# Minibinder variants against an EthD domain-containing protein

The target was a bacterial EthD domain-containing protein.

Target sequence: MGNTMGNTMRNTVRNTMGIKLFAFVRRAPGMSPADFHEYWRAEHAGHIAGTPELRRHVRRYELNHRLDEDYAREPHSAEMTSGDFDGVAVLWFDSVAAMDAFNAEPGFAEWRAQDAPKFRAPQVASVLTDDASVIVDTPRRDEGQAKLVCILRRNAALDLETFHSHWLQNHGGLFQDIPELRDPLWGYHQNHGIGGPDAGYDGVTEQWFEDLPRWIESLGVPAHRTTVEPDVAYLLDPTSLRFVMAGQPTVVIDG

Starting binder sequence: RRFPLRNGEVYTLEEVLDEFAENGPSPEFLRLVNMDDFTEEEKELIREARRRRLERLREEEER

The two are predicted to dock like this:
Amino acid sequence: MGNTMGNTMRNTVRNTMGIKLFAFVRRAPGMSPADFHEYWRAEHAGHIAGTPELRRHVRRYELNHRLDEDYAREPHSAEMTSGDFDGVAVLWFDSVAAMDAFNAEPGFAEWRAQDAPKFRAPQVASVLTDDASVIVDTPRRDEGQAKLVCILRRNAALDLETFHSHWLQNHGGLFQDIPELRDPLWGYHQNHGIGGPDAGYDGVTEQWFEDLPRWIESLGVPAHRTTVEPDVAYLLDPTSLRFVMAGQPTVVIDG
Amino acid sequence: RRFPLRNGEVYTLEEVLDEFAENGPSPEFLRLVNMDDFTEEEKELIREARRRRLERLREEEER
Repeated sequence: MGNTMGNTMRNTVRNTMGIKLFAFVRRAPGMSPADFHEYWRAEHAGHIAGTPELRRHVRRYELNHRLDEDYAREPHSAEMTSGDFDGVAVLWFDSVAAMDAFNAEPGFAEWRAQDAPKFRAPQVASVLTDDASVIVDTPRRDEGQAKLVCILRRNAALDLETFHSHWLQNHGGLFQDIPELRDPLWGYHQNHGIGGPDAGYDGVTEQWFEDLPRWIESLGVPAHRTTVEPDVAYLLDPTSLRFVMAGQPTVVIDG
Repeated sequence: RRFPLRNGEVYTLEEVLDEFAENGPSPEFLRLVNMDDFTEEEKELIREARRRRLERLREEEER
């Protein structure tokens, strides 16, 4: 019992890196993707990184930008704002207390309220998670040209313990055990939400691929329909699934 | 009600429900649909359609 429980707990990645905040954002109405991504990197994230009182709380800060190649796949979308997000900010903190201190810095809430409307829509999806549980790891992960970042909420019929265990062991196990699901992945991380039963979201999937066409091909393998999709229907609220196909991140703070 | 997709196609609610129930939904459909277009009542219909379809498939496999 003890050794088996210890080995099982080893598969759940709990490390000293603390916690992650994911924020999925959409560009402001009428703003081009190019202008959004430049403002987001240079002005918004640049302000945080350039303000020692803010930066000191943040262990790492990444921006995941939606790929230009992915925008190009939507030839009719020029006049519609994407219902999907344009990017994902990821911030690492040592603890919830560190994140709370970051958010409480004098003047920051006021600055954020004035700055946010300049580049992003008010509809932000966010979740606070533990650091990643690593499902698939390869030496090539950081060389991939396409990364899926998907926010999700559990099927409401599942309690949190059941959701987290099944997502890690059973759902993650599909991508470990089945070659046609595993082999396209250059990396797969599960970021498990820590916000409790009233949180809006329960986690974030990160999957790395060689490129966008290889990701699309991976969805067409038979095991995806016969194993992954039925498991998704058990595990997840289908209306919660939102994702960004991004390139390698801009690293704004590397602590 | 009518739901314009990002590729210019226009779906009825029934067609949306069928897509979620039969296809998962697929990531390609998720890219095309604007989830902000649905009311909470319509989202509940989507969840129920998916749940009912999967229950029927499991019952058919057990026969």

All structures and effects on binding described here were computed, and none was tested experimentally.

## 1. K43G

The K43G mutation was predicted to compromise binding severely relative to the starting design, our first baseline. Lys43, in the binder's third helix, had rested against Thr239 in a target loop, and with glycine there the binder could not be placed reliably. Glycine removes the side chain and favors helices poorly, so either effect may have contributed. Lys43 was kept.

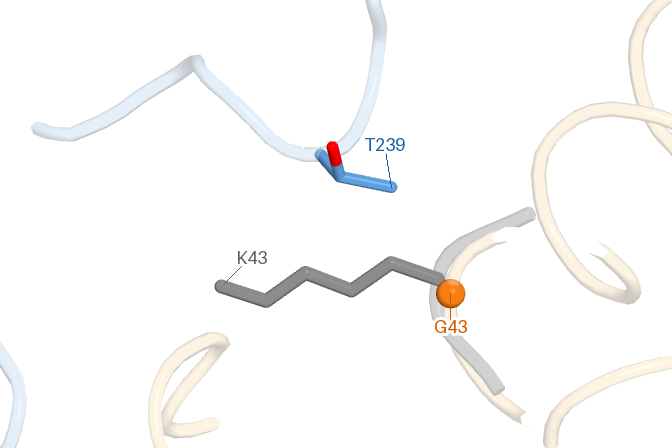
K43G overlaid on the baseline pose near target Thr239, with the old side chain in gray, the new residue in orange and the target in blue. These views use one predicted model apiece and draw its polar contacts as dashes; the description keeps to bonds found in a majority of the models.

## 2. M35S

The M35S mutant was classed as strongly reducing predicted affinity. Met35, in a binder loop, had lain against target Thr239 and Arg242, whereas the serine version gave no trustworthy model of the complex. A short, polar side chain probably could not cover the surface that the long, nonpolar methionine had reached. The baseline stood.

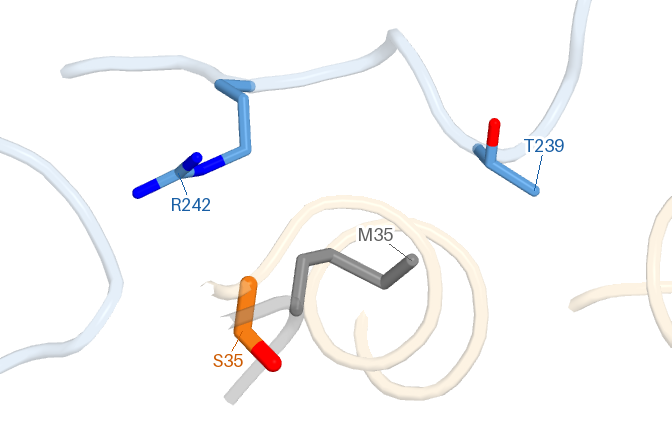
M35S superimposed on the baseline pose, with target Thr239 and Arg242.

## 3. R47Q

With R47Q, the complex was expected to be much more loosely bound. From the binder's third helix, Arg47 had packed against target Asp237, formed a salt bridge with it and hydrogen-bonded to target Thr239. Glutamine removed a positive charge near the target's Arg153, yet the binding mode became uncertain. Pairing with the aspartate apparently mattered more than that repulsion, and Arg47 stayed.

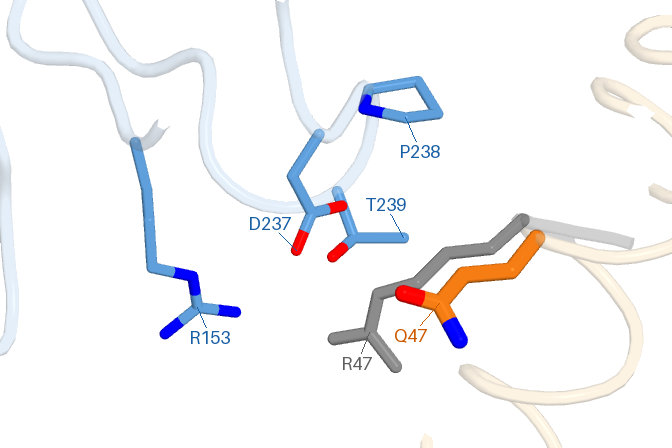
R47Q overlaid on the baseline pose, beside target Arg153, Asp237, Pro238 and Thr239.

## 4. P27F

P27F was likely an improvement in binding, according to the prediction. Pro27, in the binder's second helix, had touched a hydrophobic patch formed by target Trp215, Leu219 and Phe243. Phenylalanine kept those partners and also reached Leu148 on a target strand, suggesting that the larger ring filled the patch more completely. This mutant became the baseline.

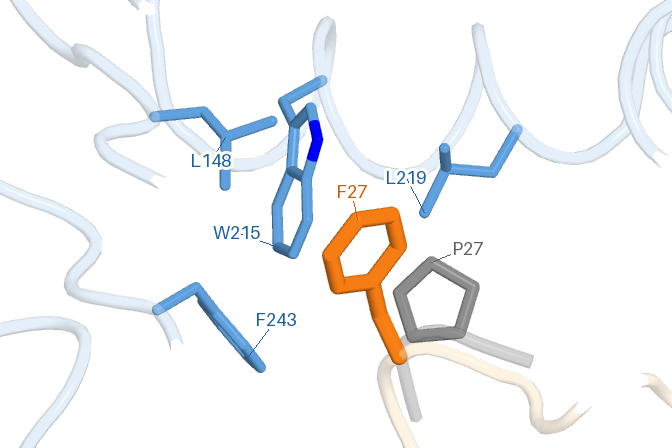
P27F among target Leu148, Trp215, Leu219 and Phe243.

## 5. L54V

Adding L54V was predicted to improve binding further. Leucine and valine at this position in the binder's third helix both sat against target Ala233, so the contacts did not explain why the shorter, branched side chain did better. The new baseline carried both P27F and L54V.

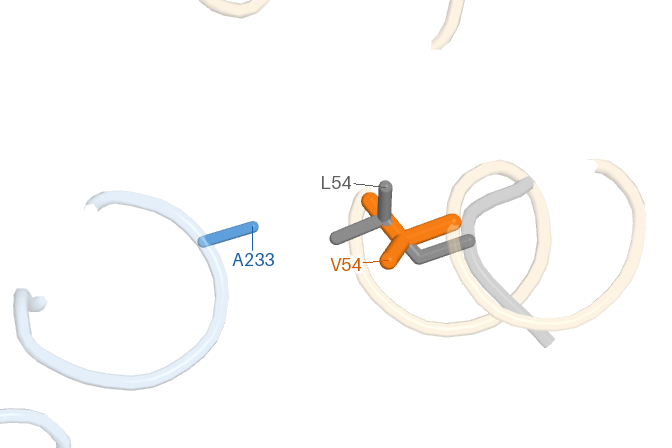
L54V next to target Ala233.

## 6. R53Y

The R53Y mutant ranked far below the baseline in predicted affinity. Arg53, in the binder's third helix, had made no lasting contact with the target. Tyrosine reached target Ala233, but the binder shifted. Its Phe27 left target Leu148, Trp215 and Phe243 for His224 and Val232, while its Arg6 gained a salt bridge to target Asp84. The new contacts presumably did not repay drawing the ring away from its hydrophobic seat, and the mutation was dropped.

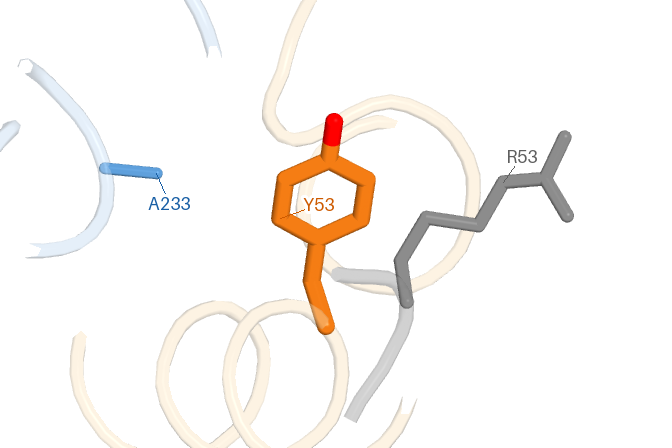
R53Y with target Ala233.

## 7. R31V

With R31V, the modeled association seemed far weaker. Arg31, in the binder's second helix, had formed a salt bridge with target Asp70 and leaned on target Phe243, despite the like charge of target Arg66 nearby. The valine mutant had no well-defined position on the target, plausibly because valine offers neither the charge nor the reach of arginine. Arg31 was retained.

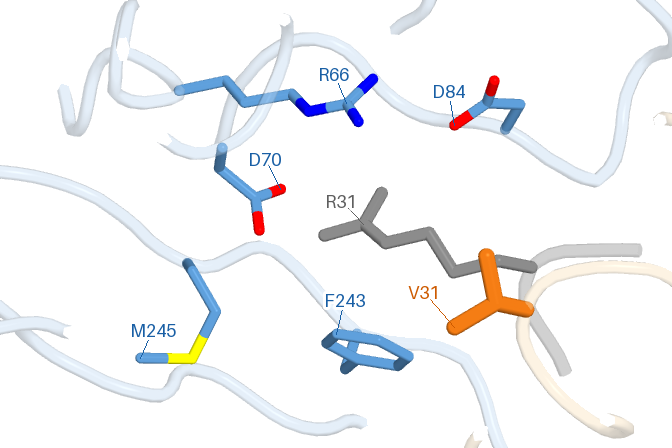
R31V laid onto the baseline pose, with target Arg66, Asp70, Asp84, Phe243 and Met245.

## 8. F27E

F27E was a large predicted setback. Glutamate in the binder's second helix still touched target Trp215 and Leu219 but lost Leu148 and Phe243, and binder Arg6 came close to the similarly charged target Arg242. Putting a carboxylate against a nonpolar surface costs it hydration, which probably compounded the loss of aromatic packing. The baseline kept Phe27.

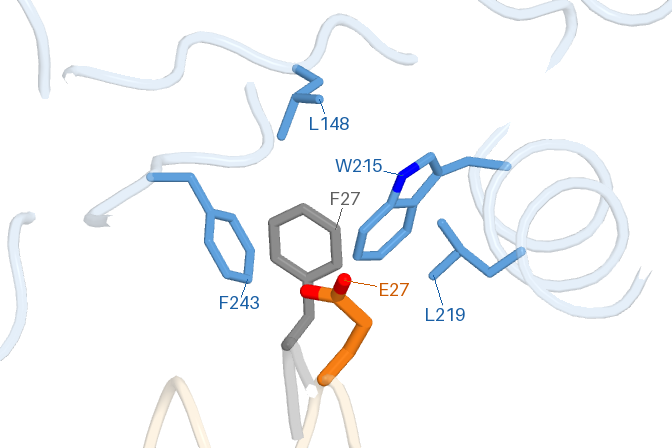
F27E beside target Leu148, Trp215, Leu219 and Phe243.

## 9. F27Y

Making F27Y was expected to compromise binding, though less severely than glutamate had. Tyrosine preserved the contacts with target Trp215, Leu219 and Phe243 but no longer met Leu148, while binder Arg50 picked up target Pro238. The added hydroxyl may have suited the Leu148 end of the patch poorly, making a wholly nonpolar ring the better fit. Phenylalanine again stayed.

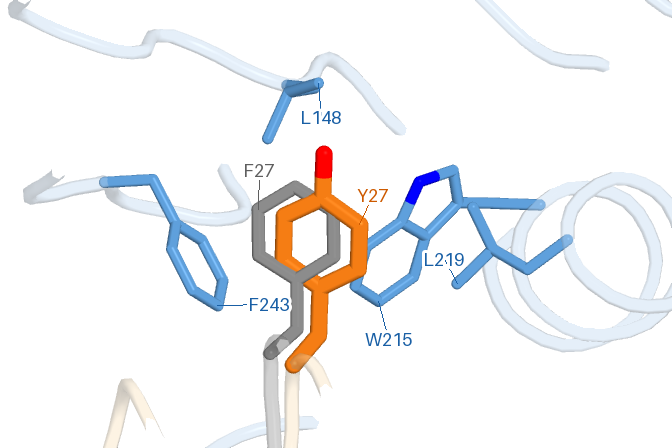
F27Y with target Leu148, Trp215, Leu219 and Phe243.

## 10. D36E

The D36E mutant was classed as roughly neutral for computed affinity. In the baseline, Asp36 in a binder loop had paired with target Arg242, and the longer glutamate paired with target Arg26 instead. Meanwhile, contact with target Pro238 passed from binder Arg47 to binder Arg50. These looked like even trades, with either acid finding a basic partner. The baseline remained as it was, with Asp36.

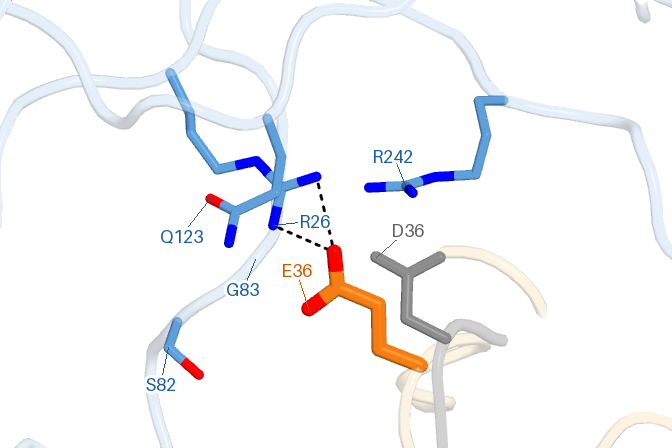
D36E amid target Arg26, Ser82, Gly83, Gln123 and Arg242.

## 11. E28S

With E28S, the modeled complex seemed much more loosely bound. Glu28, in the binder's second helix, had formed a salt bridge with target Arg73, whereas serine made no persistent contact with the target. That was the visible difference, though it did not establish the cause of so large a drop. The mutation was not carried forward.

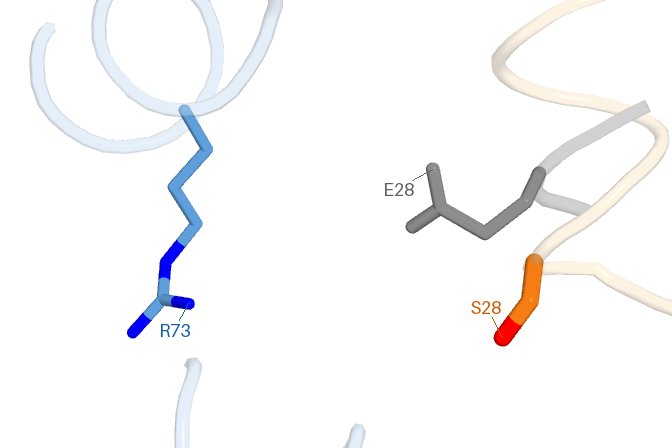
E28S near target Arg73.

## 12. R47L

R47L was likely a major setback for binding, judging by the model. Binder Arg47 had lain along target Asp237 and Pro238, with a salt bridge to the former and a hydrogen bond to target Thr239. With leucine, no convincing bound arrangement emerged. Together with the glutamine result, this suggested that the site called for a long, positively charged side chain. The baseline was unchanged.

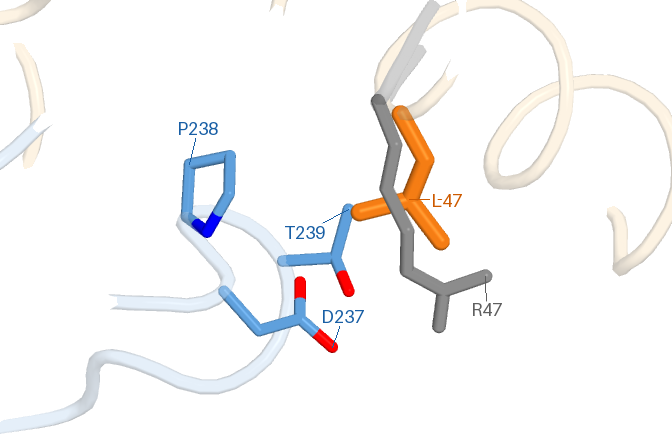
R47L superimposed on the baseline pose, with target Asp237, Pro238 and Thr239.

## 13. E28M

Introducing E28M was predicted to weaken binding greatly. Like serine, methionine gave up the salt bridge to target Arg73 and found no stable partner of its own. Nearby, binder Leu30 also lost touch with target Phe243, hinting that this position influenced how the second helix sat on the target. The mutant was set aside.

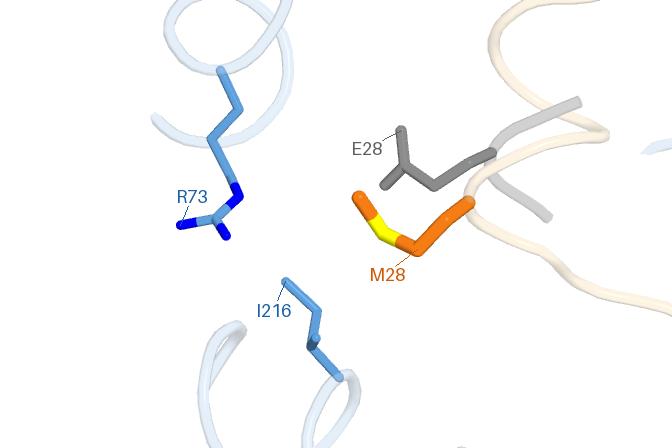
E28M with target Arg73 and Ile216.

## 14. E28W

The E28W mutant was classed as strongly enhancing predicted affinity. Tryptophan also lost the salt bridge to target Arg73 and made no consistent target contact, so that loss alone could not explain the serine and methionine results. Here, however, Pro25 in the adjoining binder loop settled against target Val232, Pro238 and Leu241. The benefit was probably indirect, perhaps through the bulky ring repositioning that loop, although the contacts did not show how. E28W joined P27F and L54V in the baseline.

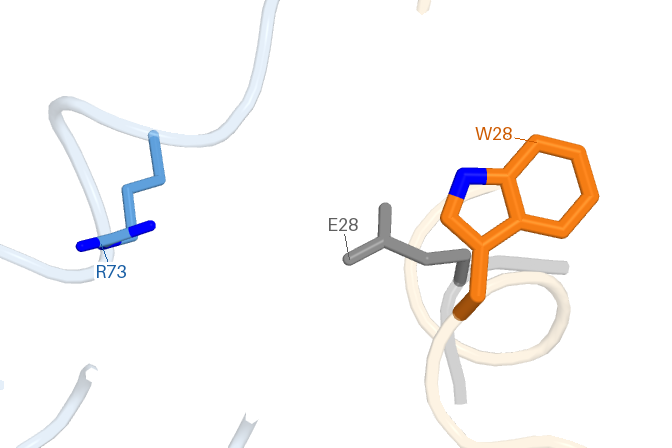
E28W alongside target Arg73.

## 15. F27E

With F27E, now made alongside Trp28, the predicted complex seemed far more loosely bound. Binder Phe27 had contacted target Leu148, Cys150, Trp215, Leu219 and Phe243. Glutamate kept only Leu219 and formed a salt bridge with target Arg73. Binder Pro25 lost its new packing, binder Arg31 came near the like charge of target Arg73, and binder Arg50 met target Pro238. Even with a charged partner, glutamate apparently could not replace the hydrophobic anchor, and the baseline held.

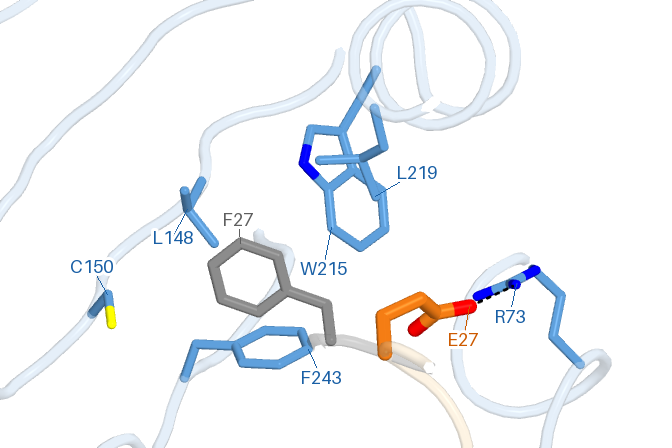
F27E with target Arg73, Leu148, Cys150, Trp215, Leu219 and Phe243.

## The final design and what the target favored

The best design of the series carried P27F, E28W and L54V. It ranked far above the start in predicted binding, and its interface was modeled with confidence.

Final binder sequence: RRFPLRNGEVYTLEEVLDEFAENGPSFWFLRLVNMDDFTEEEKELIREARRRRVERLREEEER

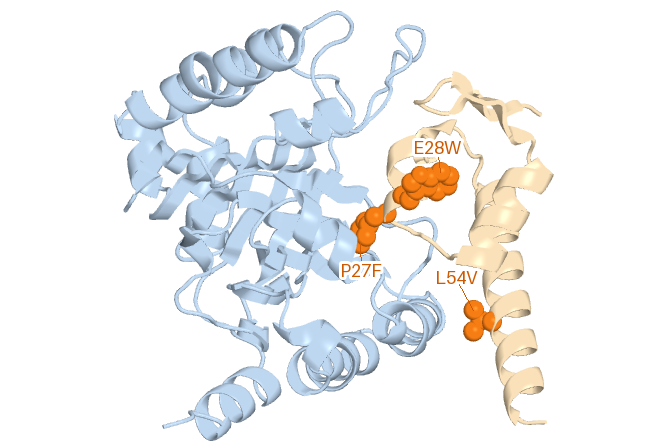
The whole final complex, with the target in pale blue, the binder in pale orange and the side chains that differ from the start as orange spheres.

The predictions favored a nonpolar aromatic ring at binder position 27, seated against target Leu148, Cys150, Trp215, Leu219 and Phe243. Phenylalanine outperformed proline and tyrosine, and glutamate fared very poorly in both backgrounds. Binder Pro25 and Leu30 extended this hydrophobic surface toward target Leu241, though neither was varied.

Around that core, the models preferred long side chains and complementary charges. The target loop from Asp237 to Thr239 was best met by binder Arg47, Lys43 and Met35, and target Asp70 by binder Arg31. Every shorter replacement tried at these positions left the binding mode uncertain. At binder position 36, facing target Arg26 and Arg242, either acid served.

Elsewhere on the binder, the predictions favored valine over leucine at position 54 and tryptophan at position 28, neither explained by its direct contacts. They argued against serine or methionine at 28, and against tyrosine at 53, where a new contact came with a shift that unseated Phe27.